# Mutating a helical minibinder against the pyrophosphokinase HPPK

The starting design was a 79-residue helical minibinder, modelled with its third helix lying across 2-amino-4-hydroxy-6-hydroxymethyldihydropteridine pyrophosphokinase (HPPK), a folate biosynthesis enzyme from Gammaproteobacteria. All structures and outcomes here are computed predictions of binding, not measurements.

Target sequence: MTRAYVSIGSNIEPARHVRHAVAALRERFDPLAISPVYETPAVGFDGDNFYNLVVGFDTELPPERLTEIFHAIEAEAGRRRGGKRFSARTLDIDLLTWGDTVRESPPPALPRGEILKYAFVLKPLADLAPAAVHPTAGRTYAELWHGFTGDGGLQRRDLALEG

Starting binder sequence: NKLREKLLRDFYKEVEEAAKIVSDSPEDIEFLKESTKDFEKYIEMAGNNNKVMELVFDFFKKDVEDMLEDRLIAKRKAQ

Backbone model:
Amino acid sequence: MTRAYVSIGSNIEPARHVRHAVAALRERFDPLAISPVYETPAVGFDGDNFYNLVVGFDTELPPERLTEIFHAIEAEAGRRRGGKRFSARTLDIDLLTWGDTVRESPPPALPRGEILKYAFVLKPLADLAPAAVHPTAGRTYAELWHGFTGDGGLQRRDLALEG
Amino acid sequence: NKLREKLLRDFYKEVEEAAKIVSDSPEDIEFLKESTKDFEKYIEMAGNNNKVMELVFDFFKKDVEDMLEDRLIAKRKAQ
């Protein structure tokens, strides 16, 4: 059994697509830990705001099988690769960490670099797993969030995911 | 802007490496060409906003990585 943390993001019908992703993941991974949902402003272009959250679960599946499952769920939501609109995301489901594994290759790279770069990843992860330690930074997610600078645009949203 | 120049170089390198892996797939090569064209457009539109430039880079890099992951998944299923 290995603990996995996974990010979920959407900016097209985001409430509907986030609910779809959580329901699909709960069918496969039970119990599923679910963070608060956050809304973030669109990147400095025209576009809808993103909903972002993190989920956690224990699994015996390796990262490659998890990625296959996530891509299948994204496809069910109608995600199209190669779209010309930068900010249009029906559904993104990305593996953030898989236990303490550190690797640059093969894909997916672990831990995912975005954890330390973006409030919309770090905040929900810190909410869900404040005492867990980032595999390369060597700090807890609560400590990383406390030291994180900026991003007053992140807003918590009440979304019924527990069902 | 030095960050834009660096991100352009990094993206071209990512695409070049991906093109070697998918060289036998005209569809995937076309995807890489279109992704590069779109990246160039959006990285310019970011102006001098470093946070937006990094988001644009990460967005398009993820699309390339997802294509490579889909190729790997398809190879496993064919075995």

Early in helix 3, binder Val52, Leu55, Val56 and Phe59 met a hydrophobic patch formed by target Val43, Phe45, Phe86, Tyr118 and Phe120, joined by Tyr42 and Met45 from binder helix 2. The rest of helix 3 made largely polar contacts, ending in salt bridges from Arg76 and Lys77 to target Glu68.

Each variant was built from, and compared with, the parent sequence, meaning the best design up to that point.

## D58N and E69D

The first variant combined D58N and E69D in helix 3, and it ranked far worse. Binder Asp58 had formed a salt bridge with target Lys117 and a hydrogen bond to Tyr118, while binder Glu69 had reached target Thr67, His71 and Pro107. With one carboxylate neutralized and the other on a shorter side chain, the binder could not be placed reliably. Either mutation, or both, may have been responsible.

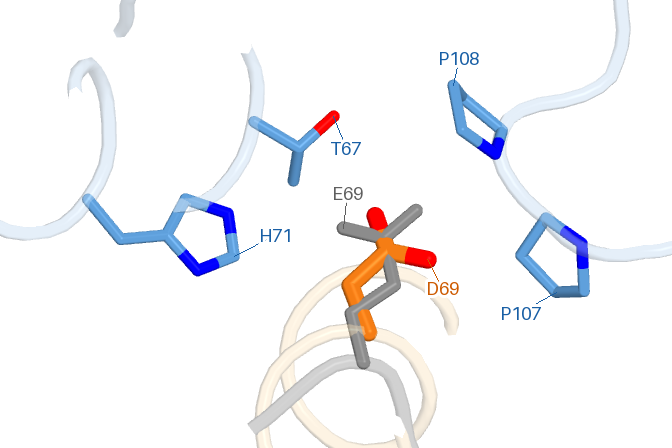
E69D beside target Thr67, His71, Pro107 and Pro108, with the old side chain gray, the new one orange and target residues blue. Throughout, dashed lines are the polar contacts of just the one model drawn; the text goes by what most predictions agree on, which may be fewer bonds.

## D38Y

With D38Y in helix 2, the ranking stayed about the same. Binder Asp38 had only grazed target Gly83 and Lys84, whereas tyrosine rested against Lys84. Binder Val56 meanwhile lost contact with target Phe45, perhaps offsetting any gain, and the mutation was not kept.

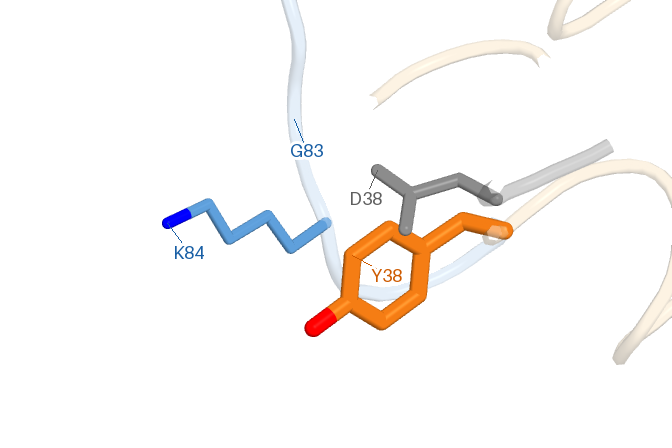
D38Y next to target Gly83 and Lys84.

## V56T

V56T ranked level with the parent sequence and was set aside. In helix 3, Val56 had touched target Phe45 and Phe86; threonine, similar in shape but more polar, held no lasting contact. Binder Tyr42 and Val52 also lost interactions with target Lys84 and Phe45 respectively, so the contacts alone did not explain the tolerance.

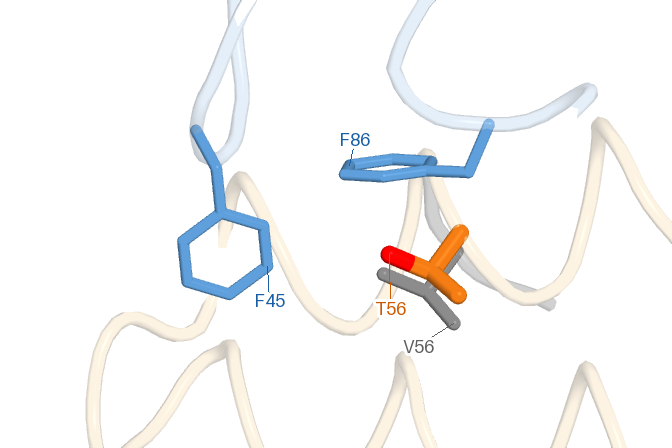
V56T with target Phe45 and Phe86.

## L55Y

The modelled interface improved with L55Y, which entered the parent sequence. Leu55, in helix 3, had lain against target Tyr118 and Phe120. Tyrosine instead met target Val43, Phe86 and Tyr118, and its backbone formed a hydrogen bond with Tyr118. The larger ring probably spanned this aromatic patch more fully, outweighing losses elsewhere that included the salt bridge from binder Asp63 to target Arg79.

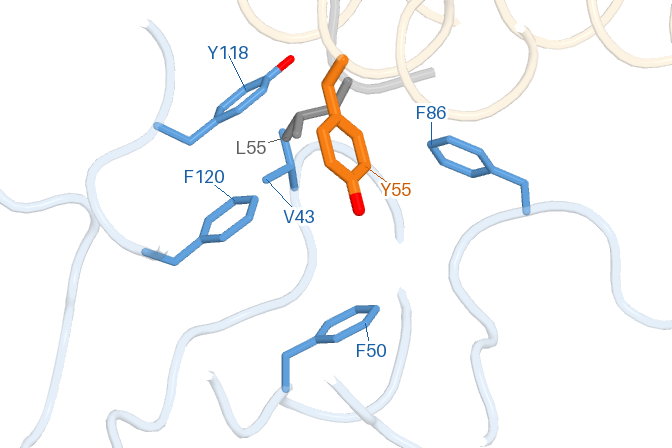
L55Y among target Val43, Phe50, Phe86, Tyr118 and Phe120.

## A46T

The helix 2 mutation A46T made no appreciable difference and was dropped. Alanine and threonine both merely brushed target Phe45, so the added methyl and hydroxyl groups apparently found nothing to engage.

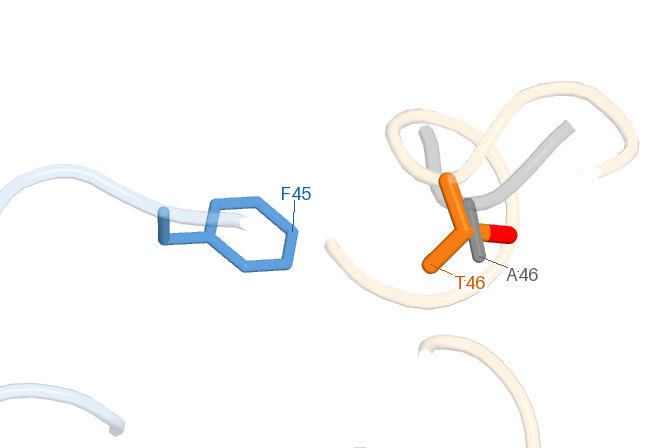
A46T near target Phe45.

## M45L

A variant carrying M45L, also in helix 2, ranked about equally and was not retained. Leucine covered target Phe45 as methionine had, suggesting that either nonpolar side chain suited the ring. Elsewhere, binder Phe59 gained contact with target Ser87, and binder Tyr55 lost its backbone hydrogen bond.

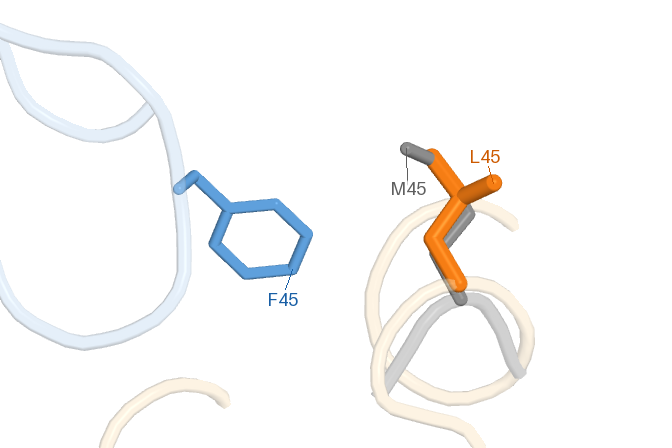
M45L beside target Phe45.

## E69I

E69I ranked better and was carried forward alongside L55Y. The helix 3 glutamate had lain against target Thr67, His71 and Pro107, with a hydrogen bond to His71. Isoleucine kept those neighbors and added target Pro108. Binder Asp66 took up hydrogen bonding to His71, and binder Glu65 gained a salt bridge to target Arg112.

Proline rings and a threonine methyl group offer a largely nonpolar surface. Isoleucine probably covered it without the cost of stripping water from a carboxylate.

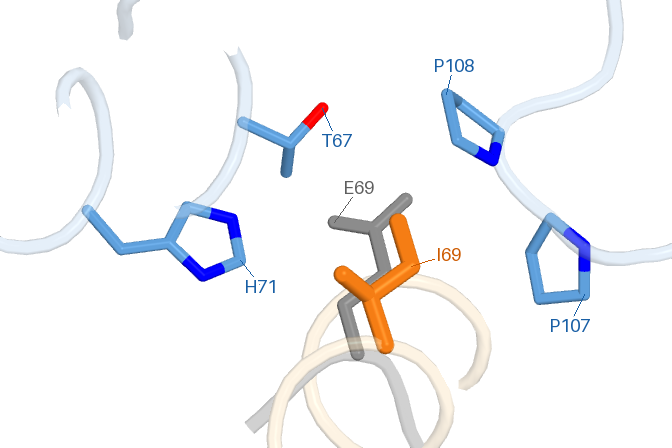
E69I with target Thr67, His71, Pro107 and Pro108.

## I69W

When I69W was made at the same position, the modelled interface deteriorated sharply. Tryptophan still met target Thr67, His71 and Pro107, but exchanged Pro108 for Glu64. Further along the helix, binder Lys62 and Glu65 lost salt bridges to target Asp92 and Arg112 respectively. The bulky indole may have disturbed the seating of the helix, and isoleucine stayed.

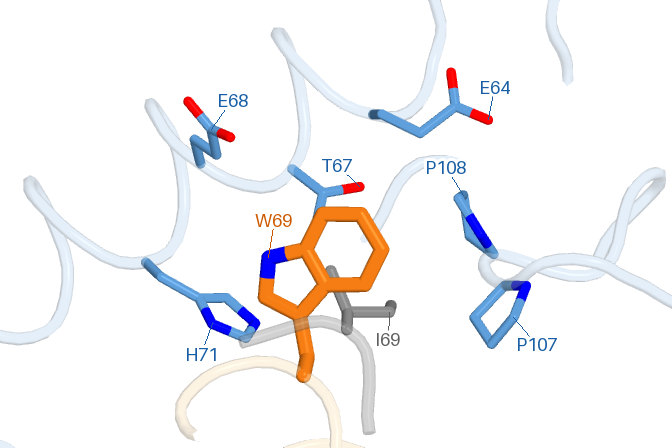
I69W among target Glu64, Thr67, Glu68, His71, Pro107 and Pro108.

## E17K

Reversing a charge in helix 1 with E17K left the ranking essentially unchanged. Neither glutamate nor lysine made a persistent contact with the target, consistent with a position outside the interface. The parent sequence kept Glu17.

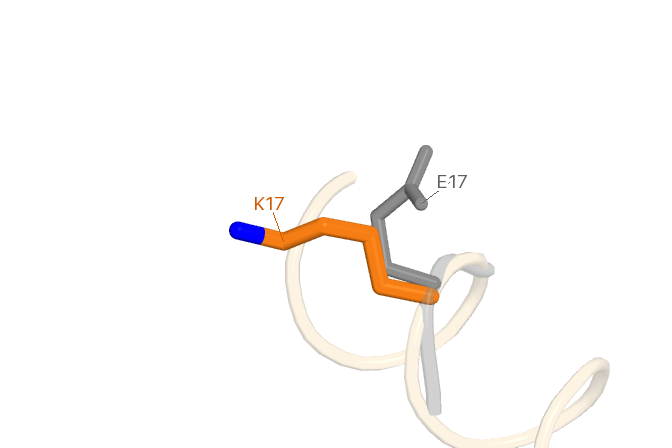
E17K, with no target residue near enough to be drawn.

## D38E

D38E ranked much like the parent sequence and was not adopted. Binder Asp38 had no stable target contact by this stage, and an extra methylene supplied none. The salt bridge from binder Glu65 to target Arg112 disappeared, suggesting that it contributed little.

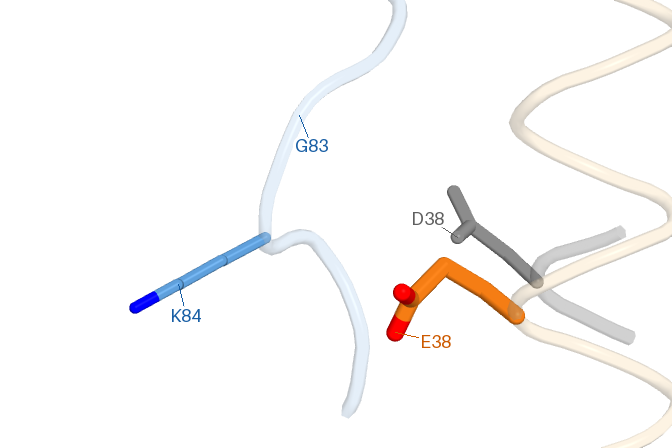
D38E near target Gly83 and Lys84.

## D66P

The D66P variant ranked far worse and was rejected. Binder Asp66 had made a hydrogen bond to target His71 and a salt bridge to Arg79; with proline, no dependable bound arrangement emerged. Proline lacks the amide hydrogen needed within a helix, so it probably distorted helix 3 as well as removing those interactions.

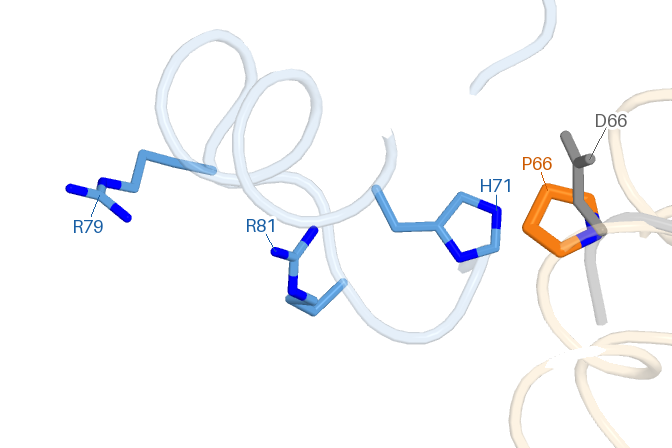
D66P with target His71, Arg79 and Arg81.

## K77L

Near the end of helix 3, K77L had little effect on the ranking and was left out. The lysine's salt bridge with target Glu68 gave way to a glancing leucine contact, and binder Arg76 approached the like charge of target Arg65. Ion pairs at an interface's edge are often screened by water, which may explain the tolerance.

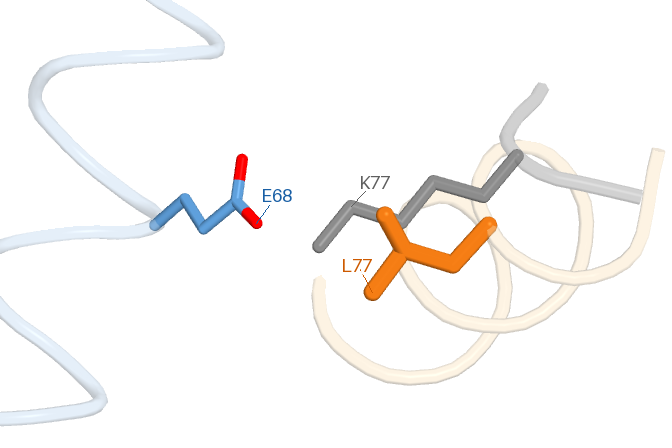
K77L beside target Glu68.

## K62N

The modelled interface held steady with K62N, and the parent sequence was retained. Midway along helix 3, Lys62 had paired with target Asp92 and Asp94 but also sat near the positive Arg79. Asparagine instead formed a hydrogen bond to target Glu114. That bond and the relief from repulsion may have balanced the lost salt bridges.

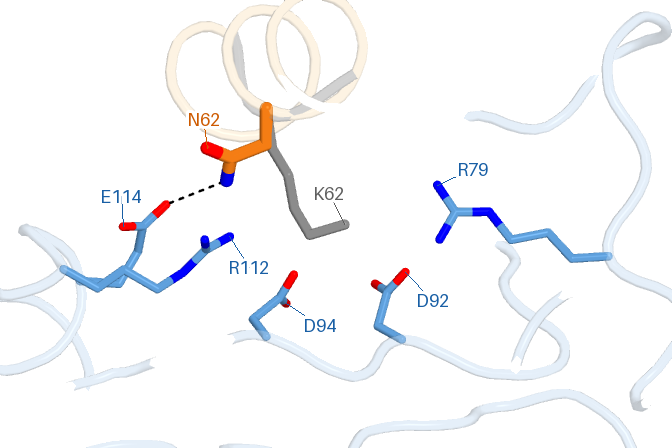
K62N among target Arg79, Asp92, Asp94, Arg112 and Glu114.

## F59Y

Adding a hydroxyl in helix 3 through F59Y produced no real change in rank. Tyrosine preserved the ring's contacts with target Phe86 and Arg89, and added packing against Ser87 and a hydrogen bond to its backbone. Such a bond may simply replace one made with water. Phe59 remained in the binder.

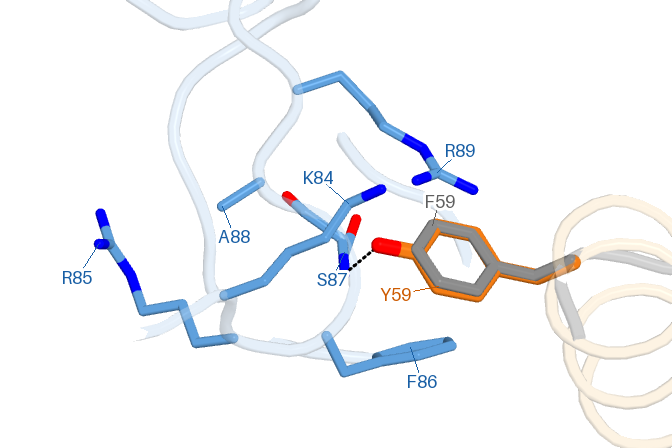
F59Y beside the target segment from Lys84 to Arg89.

## K37E

K37E, a charge reversal in helix 2, ranked on a par with the parent sequence and was not kept. Neither side chain engaged the target consistently. Binder Glu65 again parted from target Arg112 without an evident penalty.

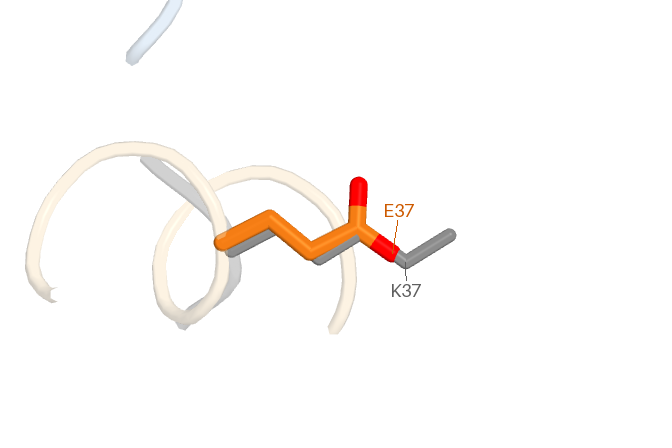
K37E, with no target residue within drawing distance.

## V52L

With V52L early in helix 3, the modelled interface neither improved nor deteriorated noticeably. Valine had rested on target Gly44 and Phe45, and the longer leucine also reached Val43. The extra contact brought no clear advantage, so valine stayed.

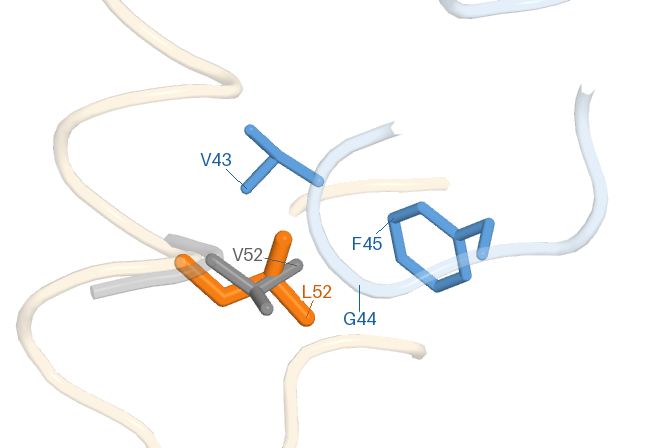
V52L next to target Val43, Gly44 and Phe45.

## A46L and R76P

Together, A46L and R76P ranked worse, and both were discarded. In helix 2, Leu46 met target Phe86, where alanine had only skimmed Phe45. In helix 3, Pro76 lost the arginine's faint contacts with target Arg65 and Glu68. Binder Val52 also came away from target Gly44 and Phe45, and binder Lys77 lost its salt bridge. Leucine may have crowded the hydrophobic patch, or proline may have frayed the helix end; the variant could not separate these effects.

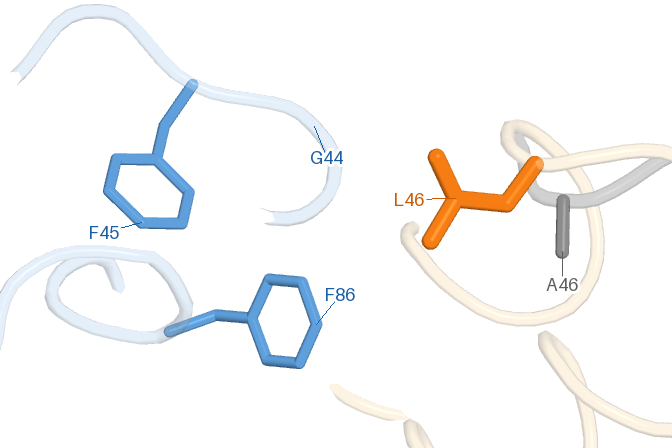
A46L with target Gly44, Phe45 and Phe86.

## K51F and L72M

Combining K51F and L72M in helix 3 improved the modelled interface, and both were kept. Binder Lys51 had made no sustained contact, whereas phenylalanine settled against target Val43 and Tyr118. Binder Met72 touched target Pro107, as leucine had. Wider coverage of the hydrophobic patch was a plausible cause, but neither mutation was tested alone.

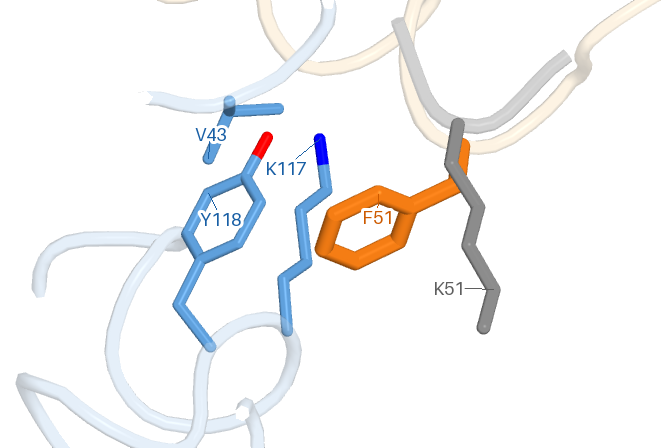
K51F beside target Val43, Lys117 and Tyr118.

## The design with K51F, L55Y, E69I and L72M

The best design carried these four mutations and ranked far better than the start, with a confidently predicted interface.

Final binder sequence: NKLREKLLRDFYKEVEEAAKIVSDSPEDIEFLKESTKDFEKYIEMAGNNNFVMEYVFDFFKKDVEDMLIDRMIAKRKAQ

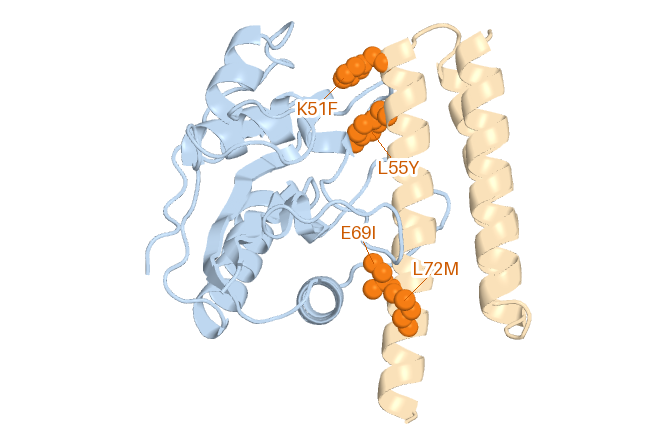
The whole final complex, with the target pale blue, the binder pale orange and side chains that differ from the start as orange spheres.

## What the predictions favored

The predictions favored an unbroken helix 3 linking two nonpolar areas of the target. At the patch around target Val43, Phe45, Phe86 and Tyr118, they preferred tyrosine to leucine at binder position 55, supported by hydrophobic or aromatic residues at 42, 45, 52 and 59. Beside target His71, Pro107 and Pro108, they preferred a compact nonpolar isoleucine at binder position 69. Binder Phe51 and Met72 were favored as a pair.

Between these areas, the best model retained polar partners: binder Glu54 and Asp58 for target Lys117, binder Asp63 for target Arg89, and binder Asp66 and Asp70 beside target His71. The salt bridges of binder Lys62, Glu65 and Lys77 appeared dispensable, and mutations at 17, 37 and 38 gained nothing.

The predictions argued most clearly against tryptophan at binder position 69 and proline at 66. They also disfavored D58N with E69D, and A46L with R76P, although neither penalty could be assigned to a single mutation.